# Shaping a minibinder against a fungal lectin domain

Our target is a ricin B lectin domain-containing protein from Rhizoctonia solani, and the sequence may cover just one domain. Its site is made mostly of loops, mixing aromatic, polar and charged side chains.

Target: MSGPVGPDQPQCSCSSQHNLAVSPGTYVIKNVMTGMVIDLYGGSPAEETVIDVCHYHGGSNQKWKLDPSGYGQHVILRSVSTSSYIWVPYRLGASEILTKSSNTPQQWDINKADRGFYISPVQYPEYVLDLFHGSNVEHAKIGLWKNLHADNQKWYFLPA

Starting binder, 63 residues: DEAVEEYFRHLAILDRAEQRSVLEAAKKNPEFYKSYAAYFGGDEELAKRVQERVVRFLEERLA

Predicted starting complex, target first:
């Protein structure tokens, strides 16, 4: 359940955090195109563990806590199972940027789509989390791709 | 042109199961590729030609 967002404090500009497209809470993040959900591989706490998609099975490694990052409208996404963050390696010039877990926070912008939301890393604002080529198999890859407004780049945030 | 070649390099890296899934989806829902028109640097006709190339590319690799 998402709480209401509103600026009740006249002296603080914290209201930008209260205008988040998705309220703080715990979510299953489900791909609009395929119905697969974002999954921390094996629920592993190890640095750079693969984050991909699987069919929903209800495990804590498929549940993500969304909190304000403390900066503007930016948020962080943490695994319920391990408290590791959804993260993208910062590697200029890489041909492929896959989502991984990290103990280093990654800030995201969550922006409304026609269905669901885009999930964009703040350091690559024209890029979004993309279920590569719309693949619908267990452990299909997620990474960054230019925002093309395609259904495989859109995600429902379902309260868990 | 550059975007098309980047797209196919990326497609080639997928594992076999992912490639089979993409091939099946490309045949059943060619309209998906219309959303890629701007990315390919062209119009919907280029996106359609790319979809056809995806099918041929993957059929050959998966044969």
């Amino acid at each position: 359940m998402s709480g209401p967002v509103g600026p009740d404090q006249p002296q603080c500009s914290c209201s930008s955090q209260h205008n988040l497209a998705v309220s703080p809470g715990t979510y299953v993040i489900k791909n609009v195109m395929t119905g697969m959900v974002i999954d921390l591989y094996g629920g592993s706490p190890a640095e750079e563990t693969v984050i991909d998609v699987c069919h929903y099975h209800g495990g804590s490694n498929q549940k993500w806590k969304l909190d304000p990052s403390g900066y503007g409208q930016h948020v962080i996404l943490r695994s319920v199972s391990t408290s590791s963050y959804i993260w993208v390696p910062y590697r200029l010039g890489a041909s492929e940027i896959l989502t991984k877990s990290s103990n280093t926070p990654q800030q995201w912008d969550i922006n409304k789509a026609d269905r669901g939301f885009y999930i964009s890393p703040v350091q690559y604002p024209e890029y979004v989390l993309d279920l590569f080529h719309g693949s619908n198999v267990e452990h299909a890859k997620i990474g960054l791709w230019k925002n093309l407004h395609a259904d495989n780049q859109k995600w429902y945030f379902l309260p868990a | 042109d550059e975007a098309v070649e980047e797209y196919f390099r990326h497609l080639a890296i997928l594992d076999r199961a992912e490639q089979r899934s993409v091939l099946e989806a490309a045949k059943k829902n060619p309209e998906f590729y219309k959303s890629y028109a701007a990315y390919f640097g062209g119009d919907e006709e280029l996106a359609k030609r790319v979809q056809e190339r995806v099918v041929r590319f993957l059929e050959e690799r998966l044969a």

Every structure and outcome here is computed, with effects judged by scoring a predicted interface, and none has been checked by experiment. Each trial makes replacements in the parent, the best binder so far, and is compared with it.

## The starting contacts on three helices

We begin with S21N/F32I, and predicted affinity is lower. In the parent, Ser21 on helix 2 hydrogen-bonds to target Asn136, while Phe32 on helix 3 rests against target Met33 and Asn152. The variant cannot be placed reliably, so either replacement could be responsible.

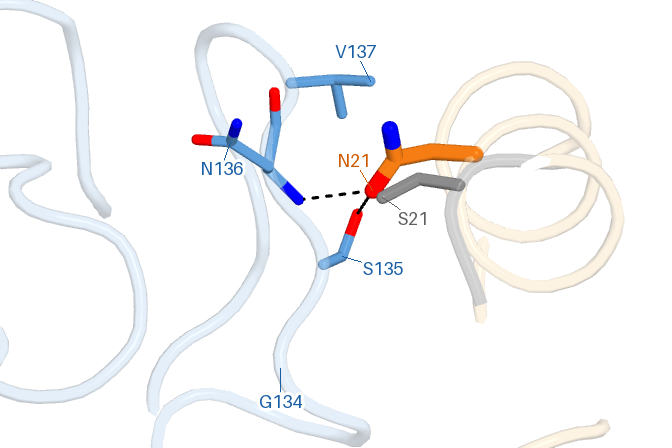
S21N beside target Ser135 and Asn136, with the old side chain gray, the new one orange and target residues blue. Throughout, dashed lines are the polar contacts of just the one model drawn; a bond that most other predictions lack is treated as absent in the text.

Next, H10W/Y36I brings a large predicted loss. The binder's His10, on helix 1, sits against target Glu96, Phe132 and Trp145 and hydrogen-bonds to His133, while its Tyr36 touches target Leu148. Tryptophan may be too bulky here, though we have no dependable pose to check.

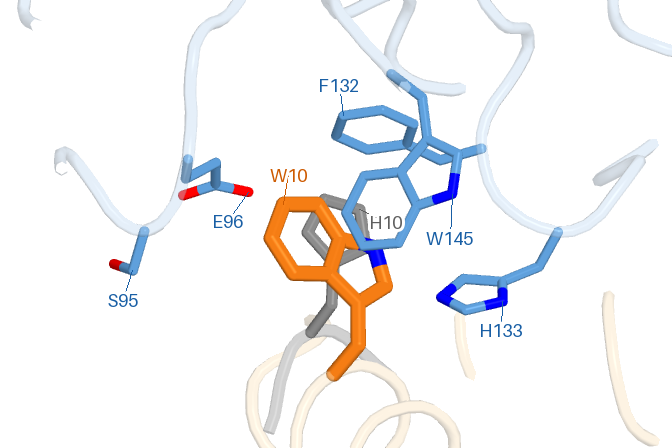
H10W among target Glu96, Phe132, His133 and Trp145.

E6F/L14G is predicted to bind much more weakly. The parent lays Glu6 against target Trp145, and its loop residue Leu14 against target His133. Glycine removes a hydrophobic side chain and may loosen the loop, but the new arrangement is uncertain.

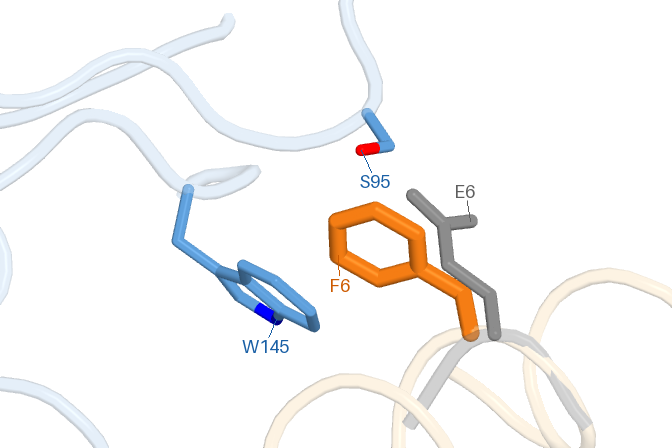
E6F near target Ser95 and Trp145, with the variant laid onto the parent's pose.

With Y7Q/A17Y, predicted affinity decreases sharply. Binder Tyr7 both touches and hydrogen-bonds to target His133, and binder Ala17 meets target Val137. Losing a ring at one position or adding bulk at the other could hurt; the model finds no convincing placement.

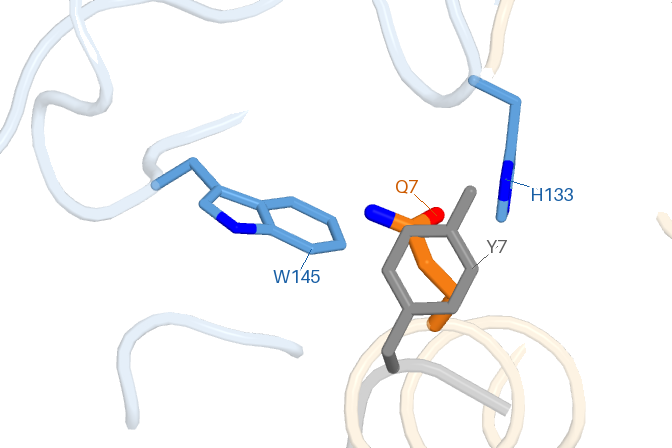
Y7Q beside target His133 and Trp145.

D15E/S35F is inferior by the score. The binder's loop residue Asp15 only grazes target Lys141, while its Ser35 fits against target Ala150. Phenylalanine might crowd that spot, although the variant's pose is unresolved. The starting design is still our parent.

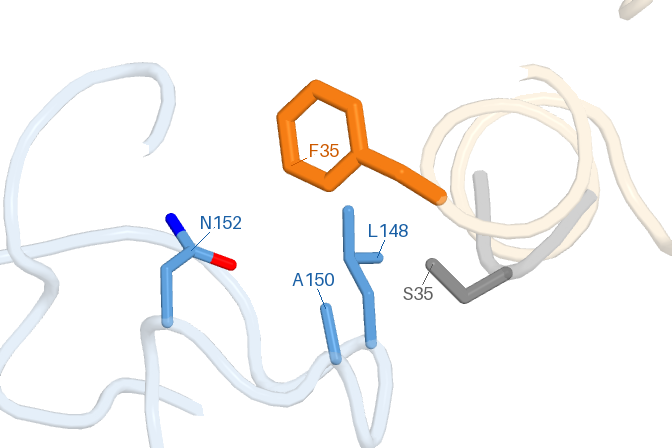
S35F near target Leu148, Ala150 and Asn152, overlaid on the parent's pose.

## Around target His133 and Asn136

Now Y7F/A25M, which is predicted to bind much more tightly. Binder Phe7 gives up tyrosine's hydrogen bond but stays against target His133 and also meets Trp145. Binder Met25 reaches target Met33, where alanine had no lasting contact, and binder Phe32 gains contact with His133. Broader nonpolar packing plausibly helps, though we cannot divide the credit. Both replacements carry forward.

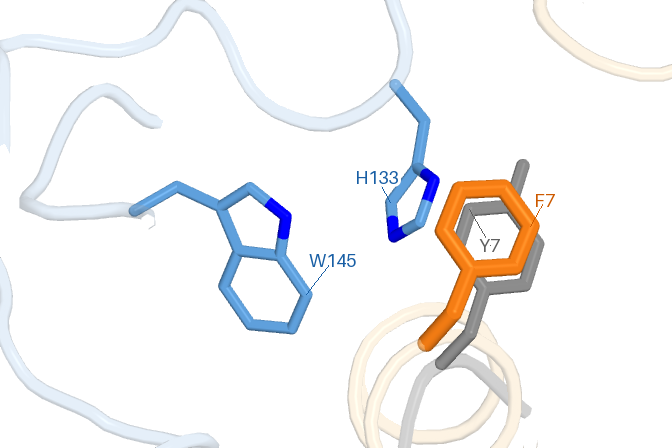
Y7F beside target His133 and Trp145.

For L11Y/S21N, predicted affinity is far lower. Binder Tyr11 still touches target His133 but lacks the backbone hydrogen bond that Leu11 makes. Binder Asn21 keeps the bonds to target Asn136, adds one to Ser135 and touches Val137. Elsewhere, binder Tyr39 gains packing while Glu6, Glu18 and Met25 lose some. Both trials containing S21N fare worse, hinting that the smaller serine fits better.

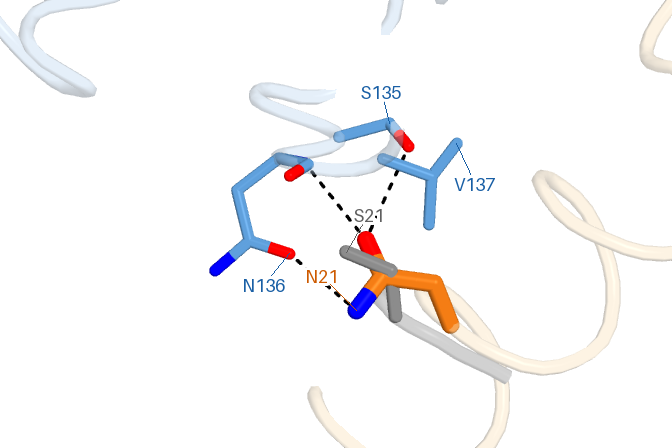
S21N with target Ser135, Asn136 and Val137.

## The periphery and the second helix

F40H/V54A gives a predicted gain. Neither position, on binder helices 3 and 4, holds a steady target contact before or after, so the effect is presumably indirect. Binder Tyr33 now touches and hydrogen-bonds to target His133, and binder His10 meets target Ile97, while the binder's Glu6, Met25 and Phe32 each lose a contact. This becomes the parent.

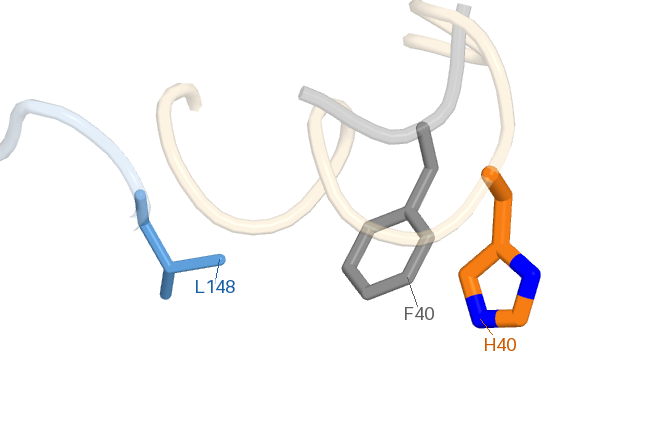
F40H shown with target Leu148.

E18M/V22T is far inferior by the score. The parent's Glu18 forms a salt bridge with target Lys141, hydrogen-bonds to its backbone, and lies against Ser135, Val137 and Ala140. Binder Val22 touches target His133 and Ser135. Methionine cannot supply the charge, and threonine makes a packing position more polar. Without a trustworthy pose, both remain possible causes.

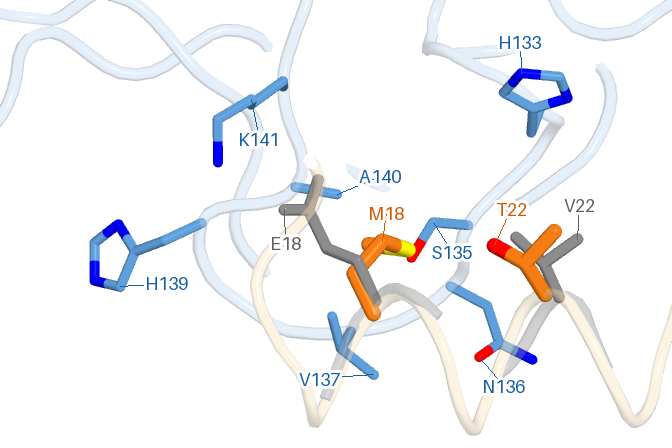
E18M/V22T near target His133, Ser135 and Lys141, overlaid on the parent's pose.

## Target Glu96 and the first helix

With H10K/M25S, predicted affinity increases. Like histidine, binder Lys10 lies against target Phe132 and Trp145. It gives up Ile97, but adds a salt bridge to Glu96 and a hydrogen bond to the Leu144 backbone. A hydrocarbon stem with a positive tip seems well suited to this aromatic and acidic patch. Binder Arg9 and Ile13 also engage Glu96, while Ser25 sheds methionine's glancing contacts. We keep both replacements.

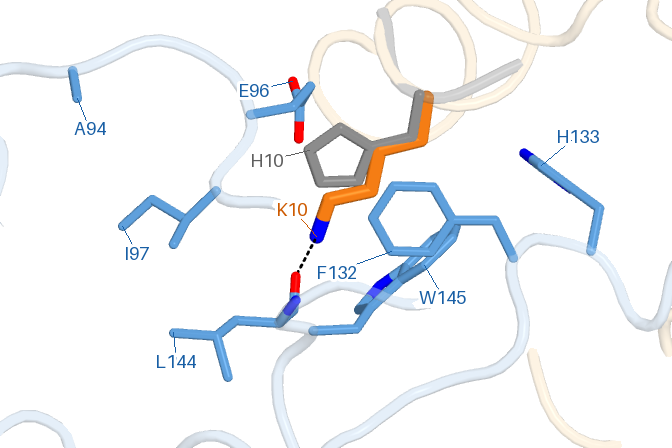
H10K among target Glu96, Phe132, Leu144 and Trp145.

K10N/A38K produces a large predicted loss. Asparagine is short and neutral, so it cannot reproduce lysine's salt bridge to target Glu96, whereas binder Ala38 has no steady contact to lose. That points toward position 10, but the variant's placement is too uncertain to confirm it.

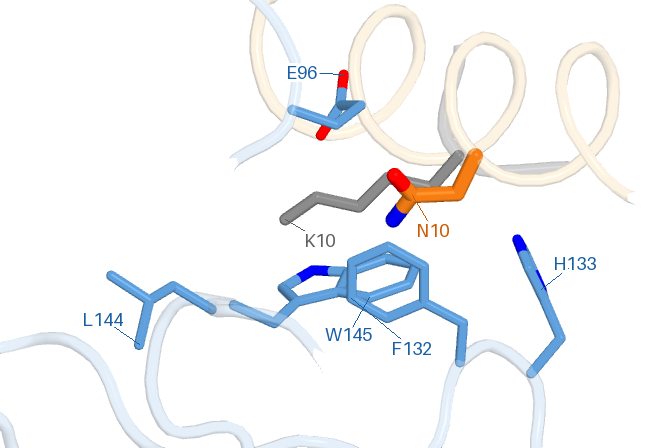
K10N near target Glu96, Phe132 and Trp145, overlaid on the parent's pose.

## The third helix and position 10

A38K/Y39S is predicted to bind far more weakly. Binder position 38 stays clear of the target. The parent's Tyr39 spans target Lys146 and Leu148, whereas serine reaches only Leu148, adding a hydrogen bond to its backbone. Some contacts appear elsewhere, but binder Tyr33 releases target His133, and binder Ser35 leaves target Ala150.

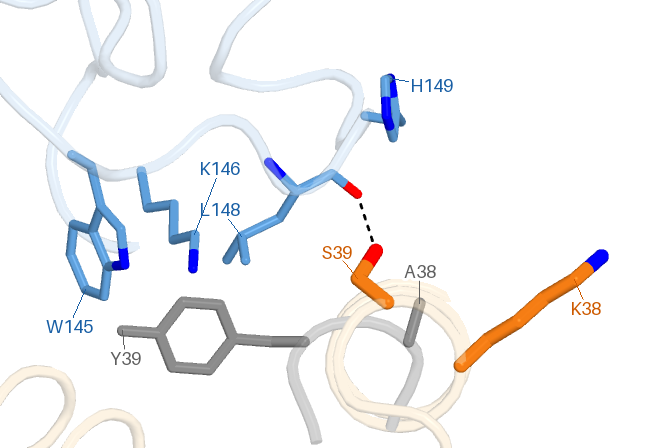
A38K/Y39S with target Trp145, Lys146, Leu148 and His149.

Predicted affinity also decreases steeply with Y36L/Y39S. Binder Leu36 touches target Leu148, which Tyr36 does not steadily do in this parent, but Ser39 merely brushes the target. Binder Tyr33 and Ser35 lose the same contacts as in the previous trial, suggesting that the Tyr39 ring helps seat helix 3.

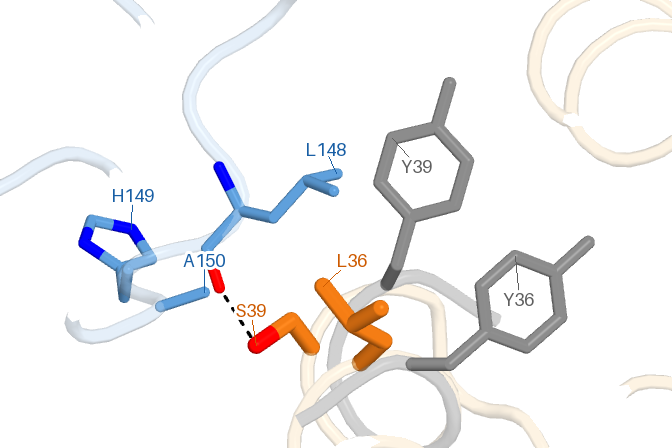
Y36L/Y39S near target Leu148, His149 and Ala150, with the parent laid onto the new pose.

For S25M/Y33R, predicted affinity is much lower. Binder Met25 gains contact with target Gly134, but Arg33 keeps neither tyrosine's packing nor its hydrogen bond with target His133, and binder Phe32 leaves target Met33. Since earlier parents accommodate Met25, losing Tyr33 is the likelier cause.

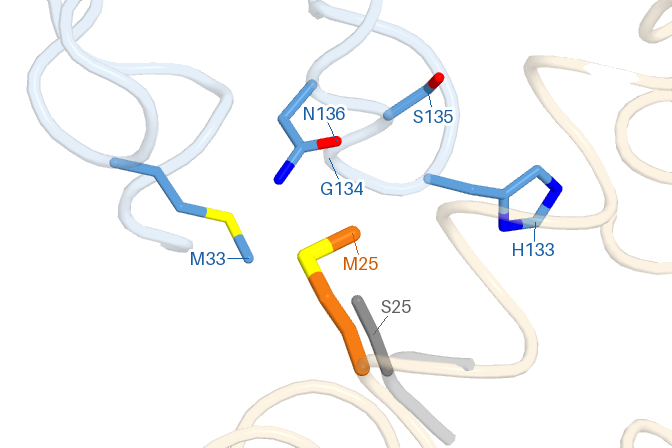
S25M near target Met33, His133 and Gly134.

K10H/Y39S is greatly inferior by the score. Binder His10 keeps contact with target Phe132 and Trp145 and bonds to the backbone of Ser95 rather than Leu144. The pose shifts, and both salt bridges to target Glu96, from binder positions 9 and 10, disappear. Binder Ser39 touches target Leu148 but misses Lys146, so both replacements may contribute.

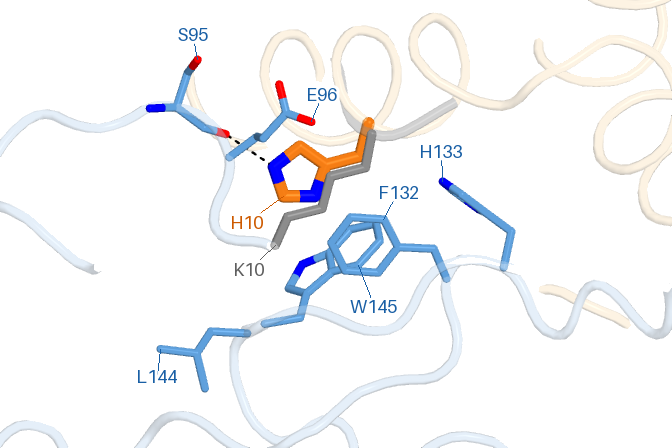
K10H with target Ser95, Glu96, Phe132 and Trp145.

K10H/Y33R leads to a large predicted loss. It removes the lysine that pairs with target Glu96 and the tyrosine that holds target His133. No reliable pose emerges, so we can only infer that those missing interactions matter. The parent stands.

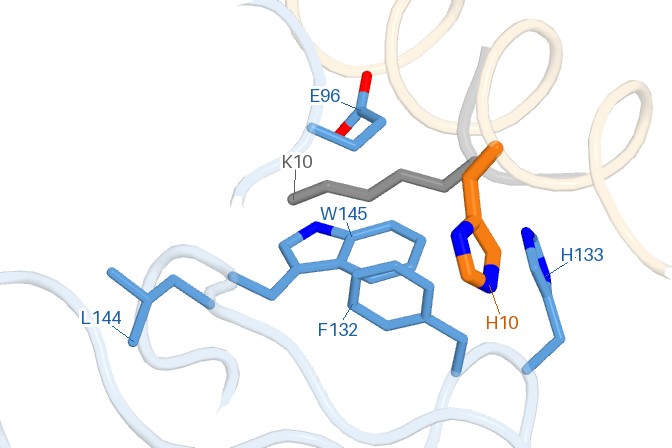
K10H near target Glu96, His133 and Trp145, overlaid on the parent's pose.

## The whole interface

The best design carries Y7F/H10K/A25S/F40H/V54A. Its interface is modelled with confidence, and it is predicted to bind much more tightly than the start.

Final binder: DEAVEEFFRKLAILDRAEQRSVLESAKKNPEFYKSYAAYHGGDEELAKRVQERAVRFLEERLA

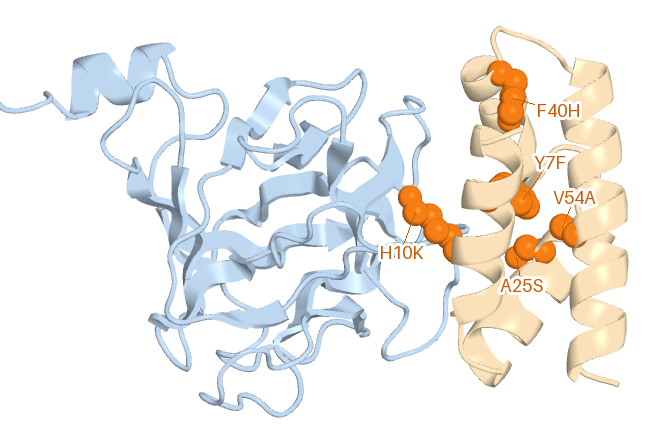
The final complex, with the target pale blue, the binder pale orange and side chains that differ from the start as orange spheres.

So what does this target want? The predictions favor surrounding target His133 with the binder's hydrophobic Phe7, Leu11, Leu14 and Val22, plus Tyr33 for both packing and a hydrogen bond. They favor complementary charges too: binder Lys10 and Arg9 for target Glu96, and binder Glu18 for target Lys141. Serines at binder positions 21 and 35 appear to suit target Asn136 and Ala150, while rings at 32 and 39 cover target Met33 and the Lys146 and Leu148 patch.

Because replacements come in pairs, each individual preference is an inference. With that caution, the predictions argue against removing the rings at binder positions 7, 33 and 39, giving up the charges at 10 and 18, or enlarging those two serines.